Interviewer: What is the target?

Designer: A plasmid stabilization system protein from Flavobacteriales. The site spans helices, strands and neighbouring loops. All structures and binding effects here are computed, and would need confirming by experiment.

Interviewer: The target sequence is: MSYNVVYHTQVKNDVLRAKGWYKTKQSGLEKHFSAAVTDTIKALISNPFLFEVKYKTVRTAYTAVFPYAVHYHVNEETKTITVLGVFHTALSPENWLKRQ

The starting antibody Fv, numbered sequentially along each chain, is: VH: QVQLVQSGAEVKKPGSSVKVSCKASGGIVSAYAISWVRQAPGQGLEYLGWILLLSGSTKYNEKFKGRVTITADKSTSTAYMELSSLRSEDTAVYYCARSDLYVGGGGGLLDYWGQGTMVTVSS VL: DVVMTQSPLSLPVTLGQPASISCRSSQSLQDGLLVDLLYWFQQRPGQSPRRLIYKASNRASGVPDRFSGSGSGTDFTLKISRVEAEDVGVYYCMQAILGSFTFGQGTKLEIK

In silico complex, binder last:
């Protein structure tokens, strides 16, 4: 049984901001970054509980190769994964805590 | 526990191709990157490229782009590296290494390595 | 095009004494949030490489606390506070700033 996935309204902007930075550094690198984010989201969908709870009920799944993490919450009753953000791992907690 | 098991040693002639396999097993779901790194005898480590196992997306070291092809079979959690137009300077041990998605603090990059595959190119 | 230079290339050390290995990059390894994407690996004789330090100063799981990494930007150091016989091998620094990897030449640590 697969989980339904929903995204916080700011997730698209999180990804676009990171892609913008990588594109300025090397043309095409932004596509490798977005592929890594997509793979991370596929992984957490296939096993939502594999990744460690970082704070409260929020789990974090890191991207391969790139220093970003997908923050998400799982509602087992509704079988719903909510992606809260895609954040650089050095970003301060206030940036991701307000997404709840 | 994560294991990366590579295919066995190969002896090849110049101008031919070699394809090395790397099977990942254990622990973590197959959403990670497999990177390929080689080491010529008595020499240092040299990155070749990586593949994301779920999407098949690849990134290559520009030095080897055109001669290296990295592929994956998601159903068997196996990555492959093929090097074409072999030369004697391609004689090396070829390693696969994994970048895991599960490490607190973001440190999964190249955290597990295969045993290495010796490829000898001689006439 | 990121060049990684290690020093020294050969490091004979007396058991129990400290060791220090330098790594310098041709450009800053800090990303847009000032994280240093610099890694250290150990390769014992006849073995595959093993990750020691990630992101300049973080010890990987299972790595003894006698290993430490420091530095930022372009200059980085790996220290071993007291060298043990099992520390013999070659040490490599590696950059990961642009989704690709470049290794230093390696530093061969041996007991004298």
């Amino acid at each position: 049984m697969s989980y339904n996935v929903v995204y916080h309204t700011q997730v698209k902007n999180d990804v676009l901001r990171a892609k913008g930075w990588y594109k300025t550094k090397q043309s095409g690198l932004e596509k490798h970054f977005s592929a890594a984010v997509t793979d991370t989201i596929k992984a957490l969908i296939s096993n939502p509980f594999l990744f460690e709870v970082k704070y409260k009920t929020v789990r974090t799944a890191y991207t391969a190769v790139f220093p970003y993490a997908v923050h998400y919450h799982v509602n087992e009753e509704t079988k719903t994964i909510t992606v809260l953000g895609v954040f650089h791992t050095a970003l301060s907690p206030e940036n991701w805590l307000k997404r709840q | 526990q994560v294991q990366l098991v590579q295919s066995g040693a190969e002896v090849k002639k110049p101008g031919s191709s070699v394809k090395v396999s790397c099977k990942a097993s254990g622990g973590i779901v197959s959403a990670y990157a497999i990177s390929w790194v080689r080491q010529a005898p008595g020499q240092g480590l040299e990155y070749l490229g990586w593949i994301l196992l779920l999407s098949g997306s690849t990134k290559y070291n520009e030095k080897f782009k055109g001669r290296v092809t990295i592929t994956a079979d998601k159903s068997t959690s196996t990555a492959y590296m093929e090097l074409s137009s072999l030369r004697s300077e391609d004689t090396a041990v070829y390693y696969c290494a994994r970048s895991d998605l599960y490490v607190g603090g973001g440190g999964g990059l190249l955290d597990y390595w295969g045993q290495g595959t010796m490829v000898t190119v001689s006439s | 095009d990121v060049v990684m230079t290690q020093s020294p290339l050969s490091l004979p050390v007396t058991l129990g004494q400290p060791a220090s290995i330098s790594c310098r990059s041709s450009q800053s390894l800090q990303d847009g949030l000032l994280v240093d994407l610099l890694y250290w690996f150990q390769q014992r004789p006849g073995q595959s490489p093993r990750r020691l330090i990630y992101k300049a100063s973080n010890r990987a799981s299972g790595v003894p606390d006698r290993f430490s990494g420091s530095g930022s930007g372009t200059d980085f150091t790996l220290k071993i506070s007291r060298v043990e016989a099992e520390d013999v091998g070659v040490y490599y620094c590696m950059q990961a700033i642009l989704g690709s990897f470049t290794f230093g030449q390696g530093t061969k640590l041996e007991i004298k």

Imagine it with only light Gly99Lys changed. How does affinity compare?

Designer: Predicted affinity is far lower, so the start remains the running best. This CDR-L3 glycine grazes target Leu29, Val65 and Phe66. The mutant has no reliable pose, perhaps because lysine cannot fit that hydrophobic corner.

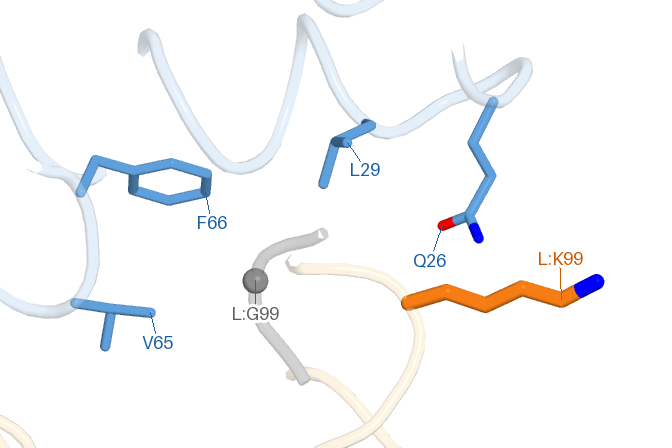
Light Gly99Lys overlaid on the earlier pose near target Leu29, Val65 and Phe66, with the old residue gray, the new orange and the target's blue. Here and below, any dashes link polar atoms that lie close in one sampled model; only those that persist from model to model count as bonds in the text.

Interviewer: Will heavy Val29Ser engage the target more strongly?

Designer: No, about as strongly in the prediction, so it is not kept. In CDR-H1, valine rests against target Leu50, which serine only brushes. That packing seems dispensable.

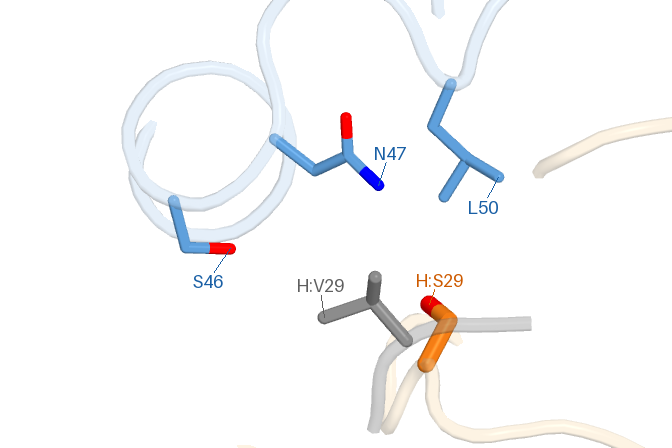
Heavy Val29Ser beside target Ser46, Asn47 and Leu50.

Interviewer: Is binding gained or reduced with heavy Ser57Asn + Val103Pro?

Designer: Gained, as modelled, making this the running best. Both old residues make only glancing contact. Heavy Asn57 hydrogen-bonds to target His32 and packs against Ala35, while heavy Pro103 meets target Thr60 and Tyr62. Either mutation, or both, could be responsible.

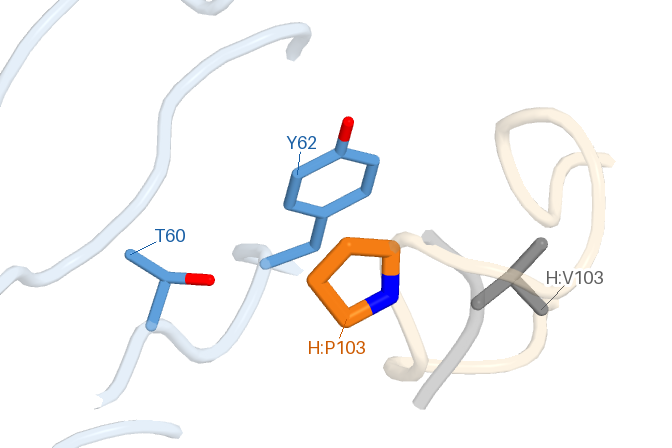
Heavy Val103Pro with target Thr60 and Tyr62.

Interviewer: True or false: heavy Gly104Ser outperforms the running best.

Designer: True, by prediction, and it is carried forward. Neither residue makes lasting target contact, though heavy Leu101 regains packing against target Tyr62. Serine, being less flexible, may steady CDR-H3.

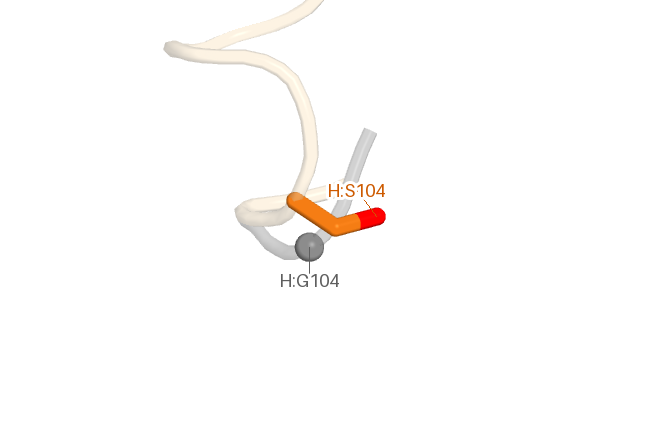
Heavy Gly104Ser, with no target residue close enough to draw.

Interviewer: Does heavy Tyr102Gly gain or lose affinity?

Designer: It loses predicted affinity. The tyrosine's hydrogen bond to target Glu52 disappears, and target Tyr62 loses both its backbone hydrogen bond with heavy Leu101 and its packing with heavy Pro103. Glycine probably loosens the loop.

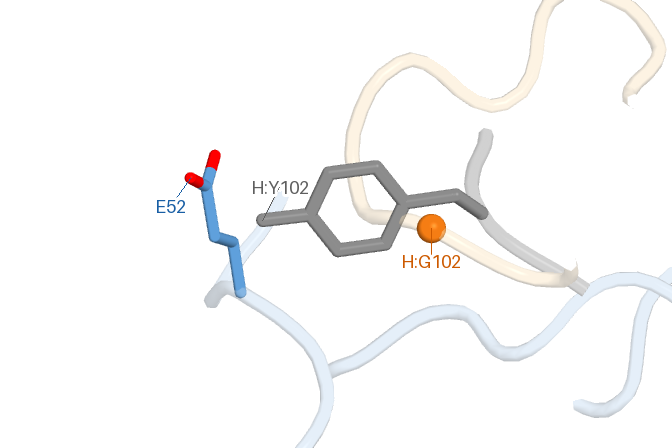
Heavy Tyr102Gly with target Glu52.

Interviewer: What is your estimate for heavy Leu101Ile: does it strengthen, weaken or preserve binding?

Designer: It preserves computed binding, so leucine stays. Isoleucine gives up target Thr40 but still covers Phe51, Tyr62, Thr63 and Ala64, and keeps the backbone bond to Tyr62. The different branching appears tolerable.

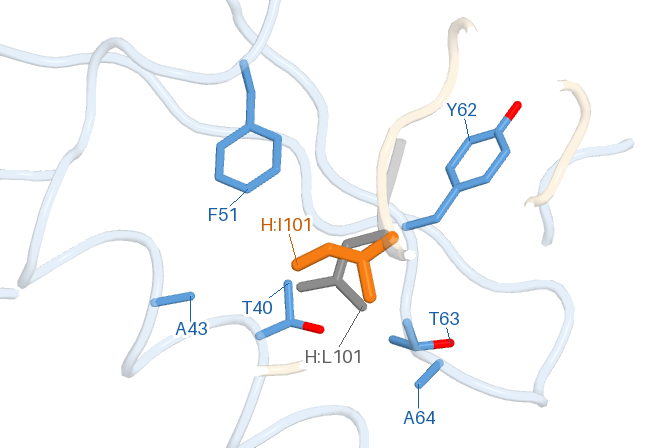
Heavy Leu101Ile among target Thr40, Phe51, Tyr62 and Ala64.

Interviewer: Suppose the only mutation is light Val35His. How does affinity compare?

Designer: It is predicted to be much lower. This CDR-L1 valine lies against target His88, and histidine reaches Thr89 and Ala90 as well. Those added contacts do not explain the loss, though a bulkier, more polar ring may fit poorly.

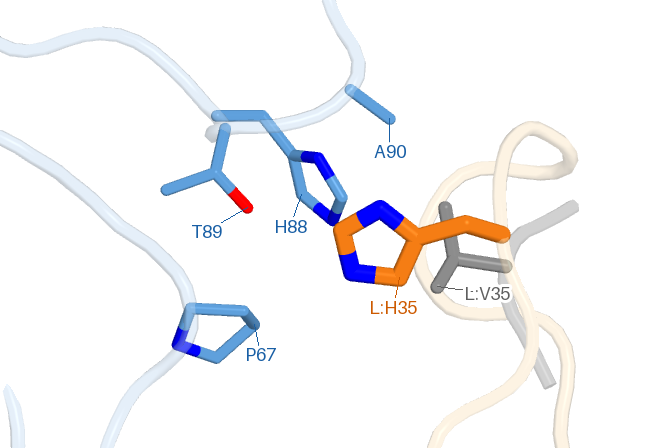
Light Val35His with target His88, Thr89 and Ala90.

Interviewer: Will light Val35Ser give a stronger hold?

Designer: No, a far weaker one is expected. Serine only skims target His88 and Ala90, giving up valine's packing. Together with the histidine mutant, this suggests a need for a compact hydrophobic side chain.

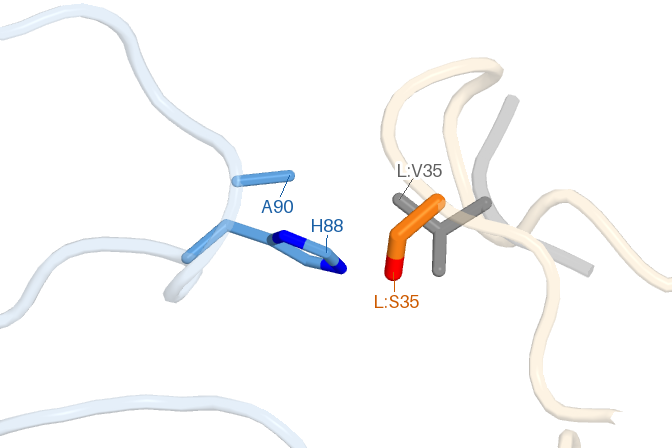
Light Val35Ser with target His88 and Ala90.

Interviewer: Is binding gained or reduced with heavy Leu109Phe?

Designer: Reduced, in the prediction. Leucine contacts target Val65, and phenylalanine adds Phe66 and Pro67. However, heavy Trp50 loses target Phe66, and backbone hydrogen bonds from heavy Leu54 to target Asp39 and heavy Leu101 to target Tyr62 vanish. The ring may displace its neighbours.

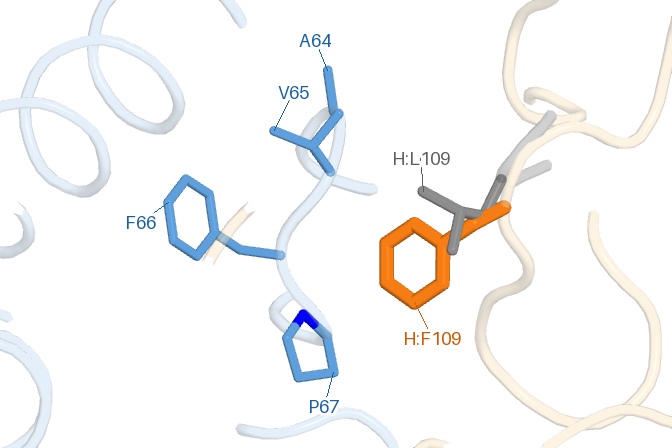
Heavy Leu109Phe with target Val65, Phe66 and Pro67.

Interviewer: True or false: heavy Leu52His beats the running best.

Designer: False, it is predicted to fall far behind. This CDR-H2 leucine lies along a target helix at Ala35, Ala36 and Asp39. Histidine retains only Asp39, and heavy Trp50 loses target His32 and Phe66. The alanine surface seems to prefer an aliphatic partner.

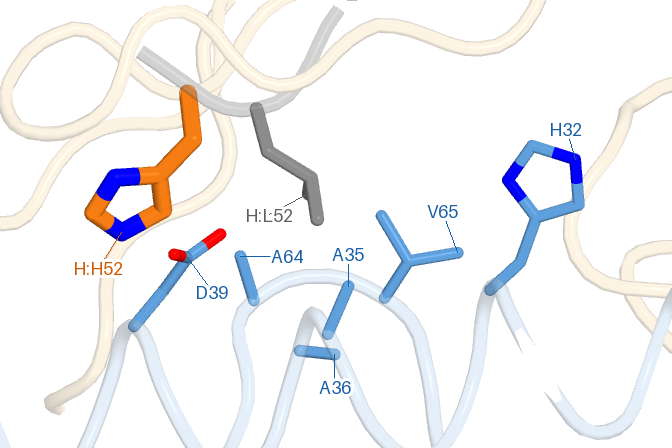
Heavy Leu52His with target His32, Ala35, Ala36 and Asp39.

Interviewer: Does light Gly32Glu gain or lose affinity?

Designer: It loses affinity, as modelled. Glycine hardly reaches target Trp21, whereas glutamate packs there and hydrogen-bonds to target Tyr68. But heavy Asn57 loses its bond to target His32, and light Leu98 leaves target Lys25, which may outweigh the gains.

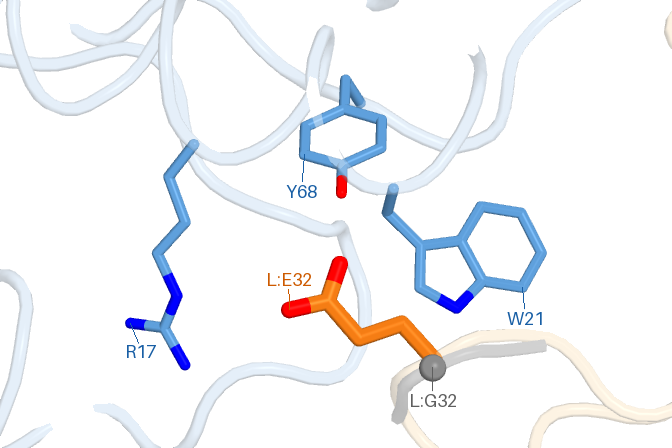
Light Gly32Glu with target Arg17, Trp21 and Tyr68.

Interviewer: Would you expect heavy Leu54Lys + Asn57Ser to strengthen, weaken or preserve binding?

Designer: It greatly weakens predicted binding. Lysine keeps leucine's contacts with target Asp39 and Lys42 and adds Ala43, while serine forfeits the hydrogen bond to target His32. That loss or repulsion from target Lys42 could matter, but this mutant cannot separate them.

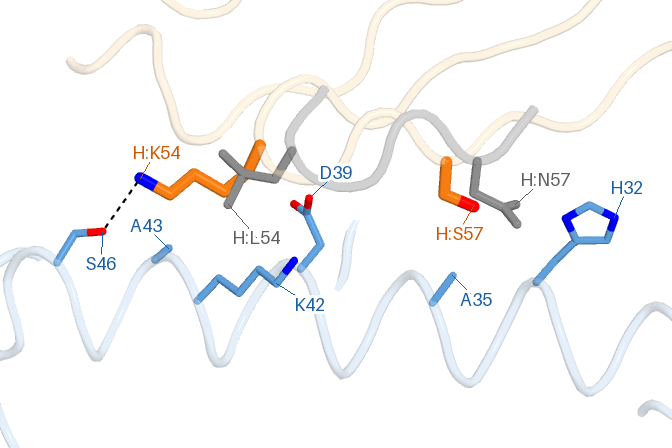
Heavy Leu54Lys + Asn57Ser with target His32, Ala35, Asp39 and Lys42.

Interviewer: Picture the running best with heavy Val29Gln + light Gly99Tyr. Where does affinity land?

Designer: Far lower, by prediction. The valine contacts target Leu50 and the glycine sits beside target Leu29, Val65 and Phe66, but the mutant gives no dependable pose. Crowding at light position 99 would fit the earlier lysine result, although glutamine may contribute.

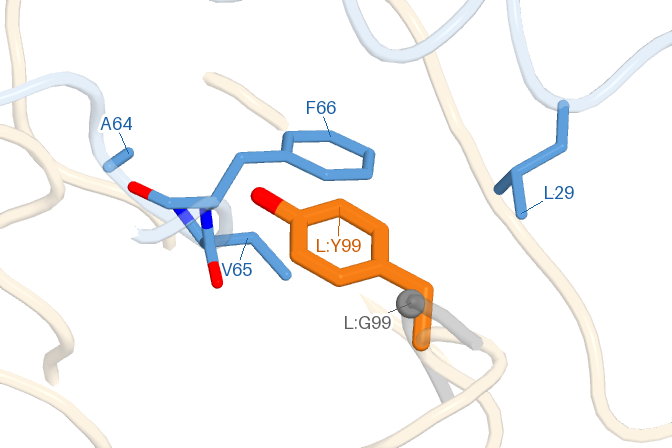
Light Gly99Tyr overlaid on the earlier pose near target Leu29, Val65 and Phe66.

Interviewer: Will heavy Leu52Arg engage more strongly?

Designer: No, much less strongly, as computed. Leucine's fit against target Ala35, Ala36 and Asp39 gives way to an uncertain pose. Even with that aspartate nearby, a long, charged side chain seems unsuitable.

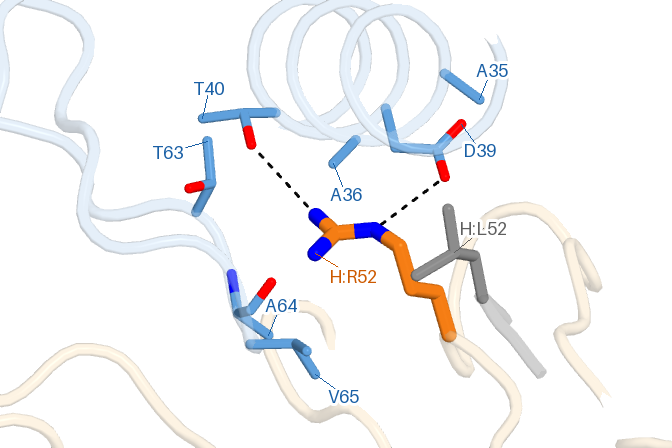
Heavy Leu52Arg with target Ala35, Ala36 and Asp39.

Interviewer: Is binding gained or reduced with heavy Leu101Gly + Pro103Val?

Designer: Neither, predicted binding is about unchanged, and the running best stands. Glycine sheds all of leucine's packing, and valine merely grazes target Tyr62 where proline packs. The backbone bond from heavy position 101 to Tyr62 survives, and may matter more than the side chain.

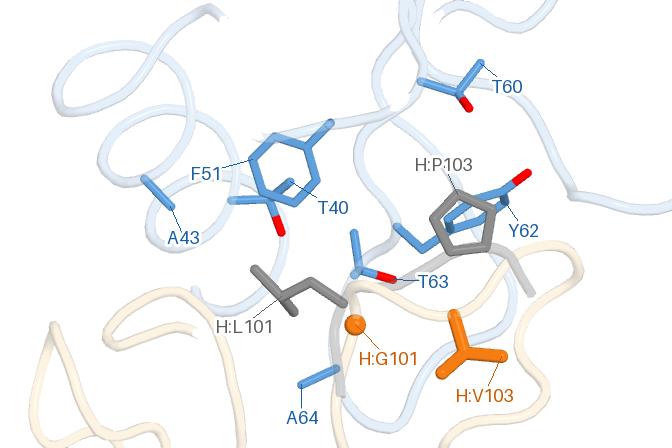
Heavy Leu101Gly + Pro103Val with target Phe51, Thr60, Tyr62 and Ala64.

Interviewer: True or false: heavy Val29Ser, made on the current running best, outperforms it.

Designer: True, in the prediction, and it becomes the running best. Packing against target Leu50 again fades to a light touch, so the contacts do not explain the gain. The same mutation ties on the starting design, so its effect may depend on the intervening changes.

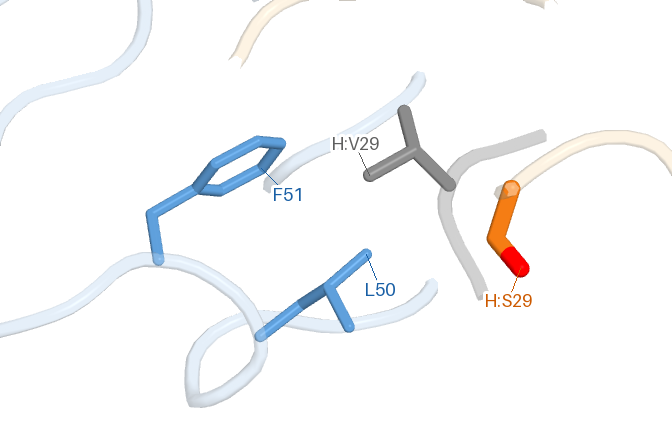
Heavy Val29Ser with target Leu50 and Phe51.

Interviewer: Does heavy Leu101Trp gain or lose affinity?

Designer: It loses a great deal of predicted affinity. Leucine's packing across target Phe51, Tyr62, Thr63 and Ala64 goes, as does the backbone bond, leaving faint contact with Tyr62. Tryptophan is probably too large to let the loop settle.

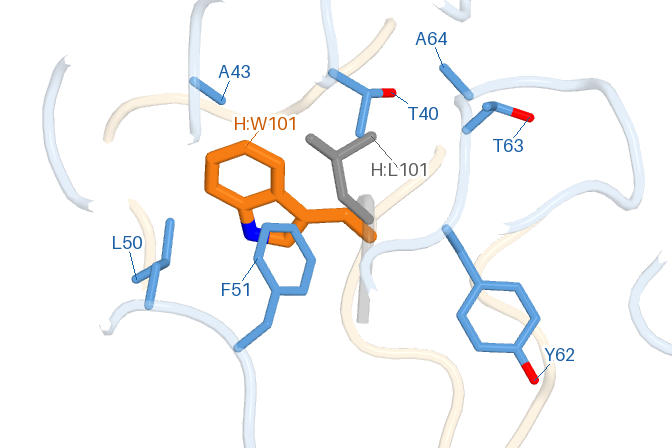
Heavy Leu101Trp with target Phe51, Tyr62, Thr63 and Ala64.

Interviewer: By your estimate, does heavy Gly106Met strengthen, weaken or preserve binding?

Designer: It sharply weakens modelled binding. Glycine only brushes target Tyr62, while methionine reaches Val65, Phe66 and Pro67. As with heavy Leu109Phe, heavy Trp50 loses target Phe66 and heavy Leu101 loses its backbone bond, suggesting this patch is already full.

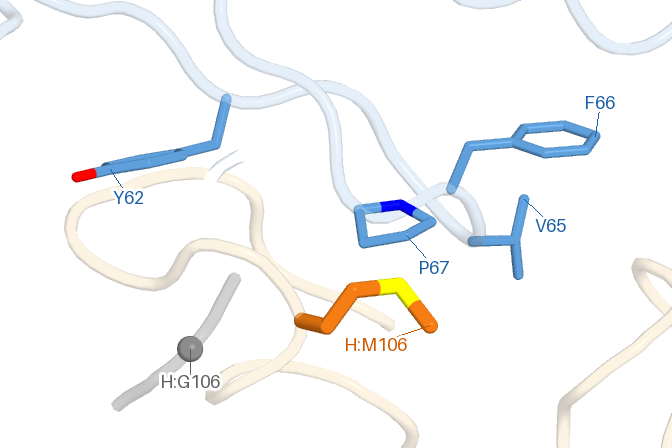
Heavy Gly106Met with target Tyr62, Val65, Phe66 and Pro67.

Interviewer: Which design is best overall?

Designer: The one carrying heavy Val29Ser + Ser57Asn + Val103Pro + Gly104Ser, with the light chain unchanged. It is predicted to bind far better than the start, with a confidently modelled interface.

Its sequence is: VH: QVQLVQSGAEVKKPGSSVKVSCKASGGISSAYAISWVRQAPGQGLEYLGWILLLSGNTKYNEKFKGRVTITADKSTSTAYMELSSLRSEDTAVYYCARSDLYPSGGGGLLDYWGQGTMVTVSS VL: DVVMTQSPLSLPVTLGQPASISCRSSQSLQDGLLVDLLYWFQQRPGQSPRRLIYKASNRASGVPDRFSGSGSGTDFTLKISRVEAEDVGVYYCMQAILGSFTFGQGTKLEIK

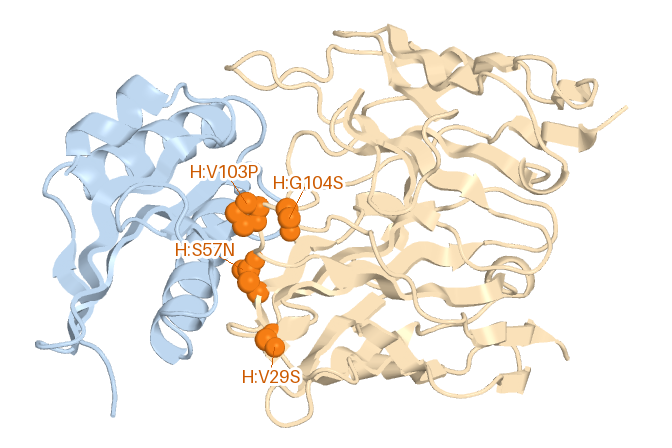
The final complex, with the target pale blue, the binder pale orange and the side chains that differ from the start as orange spheres.

Interviewer: What does this target want from a binder?

Designer: The predictions favor aliphatic side chains of the right size: heavy Leu52 against target Ala35 and Ala36, light Val35 against target His88, and leucine over phenylalanine at heavy 109. Heavy Trp50 and light Phe101 cover target Val65, though neither is varied. Around them, the favored design hydrogen-bonds to target Asp39 through heavy Ser55 and the heavy Leu54 backbone, and to target His32 through heavy Asn57.

In CDR-H3, they favor keeping the backbone bond from heavy 101 to target Tyr62, with a side chain no larger than leucine, followed by tyrosine, proline and serine. Serine also suits heavy 29 in that setting. They favor leaving glycine at light 32, light 99 and heavy 106, and avoiding polar replacements at heavy 52 or light 35. Extra bulk near target Val65 and Phe66 is predicted to weaken binding even when it adds contacts.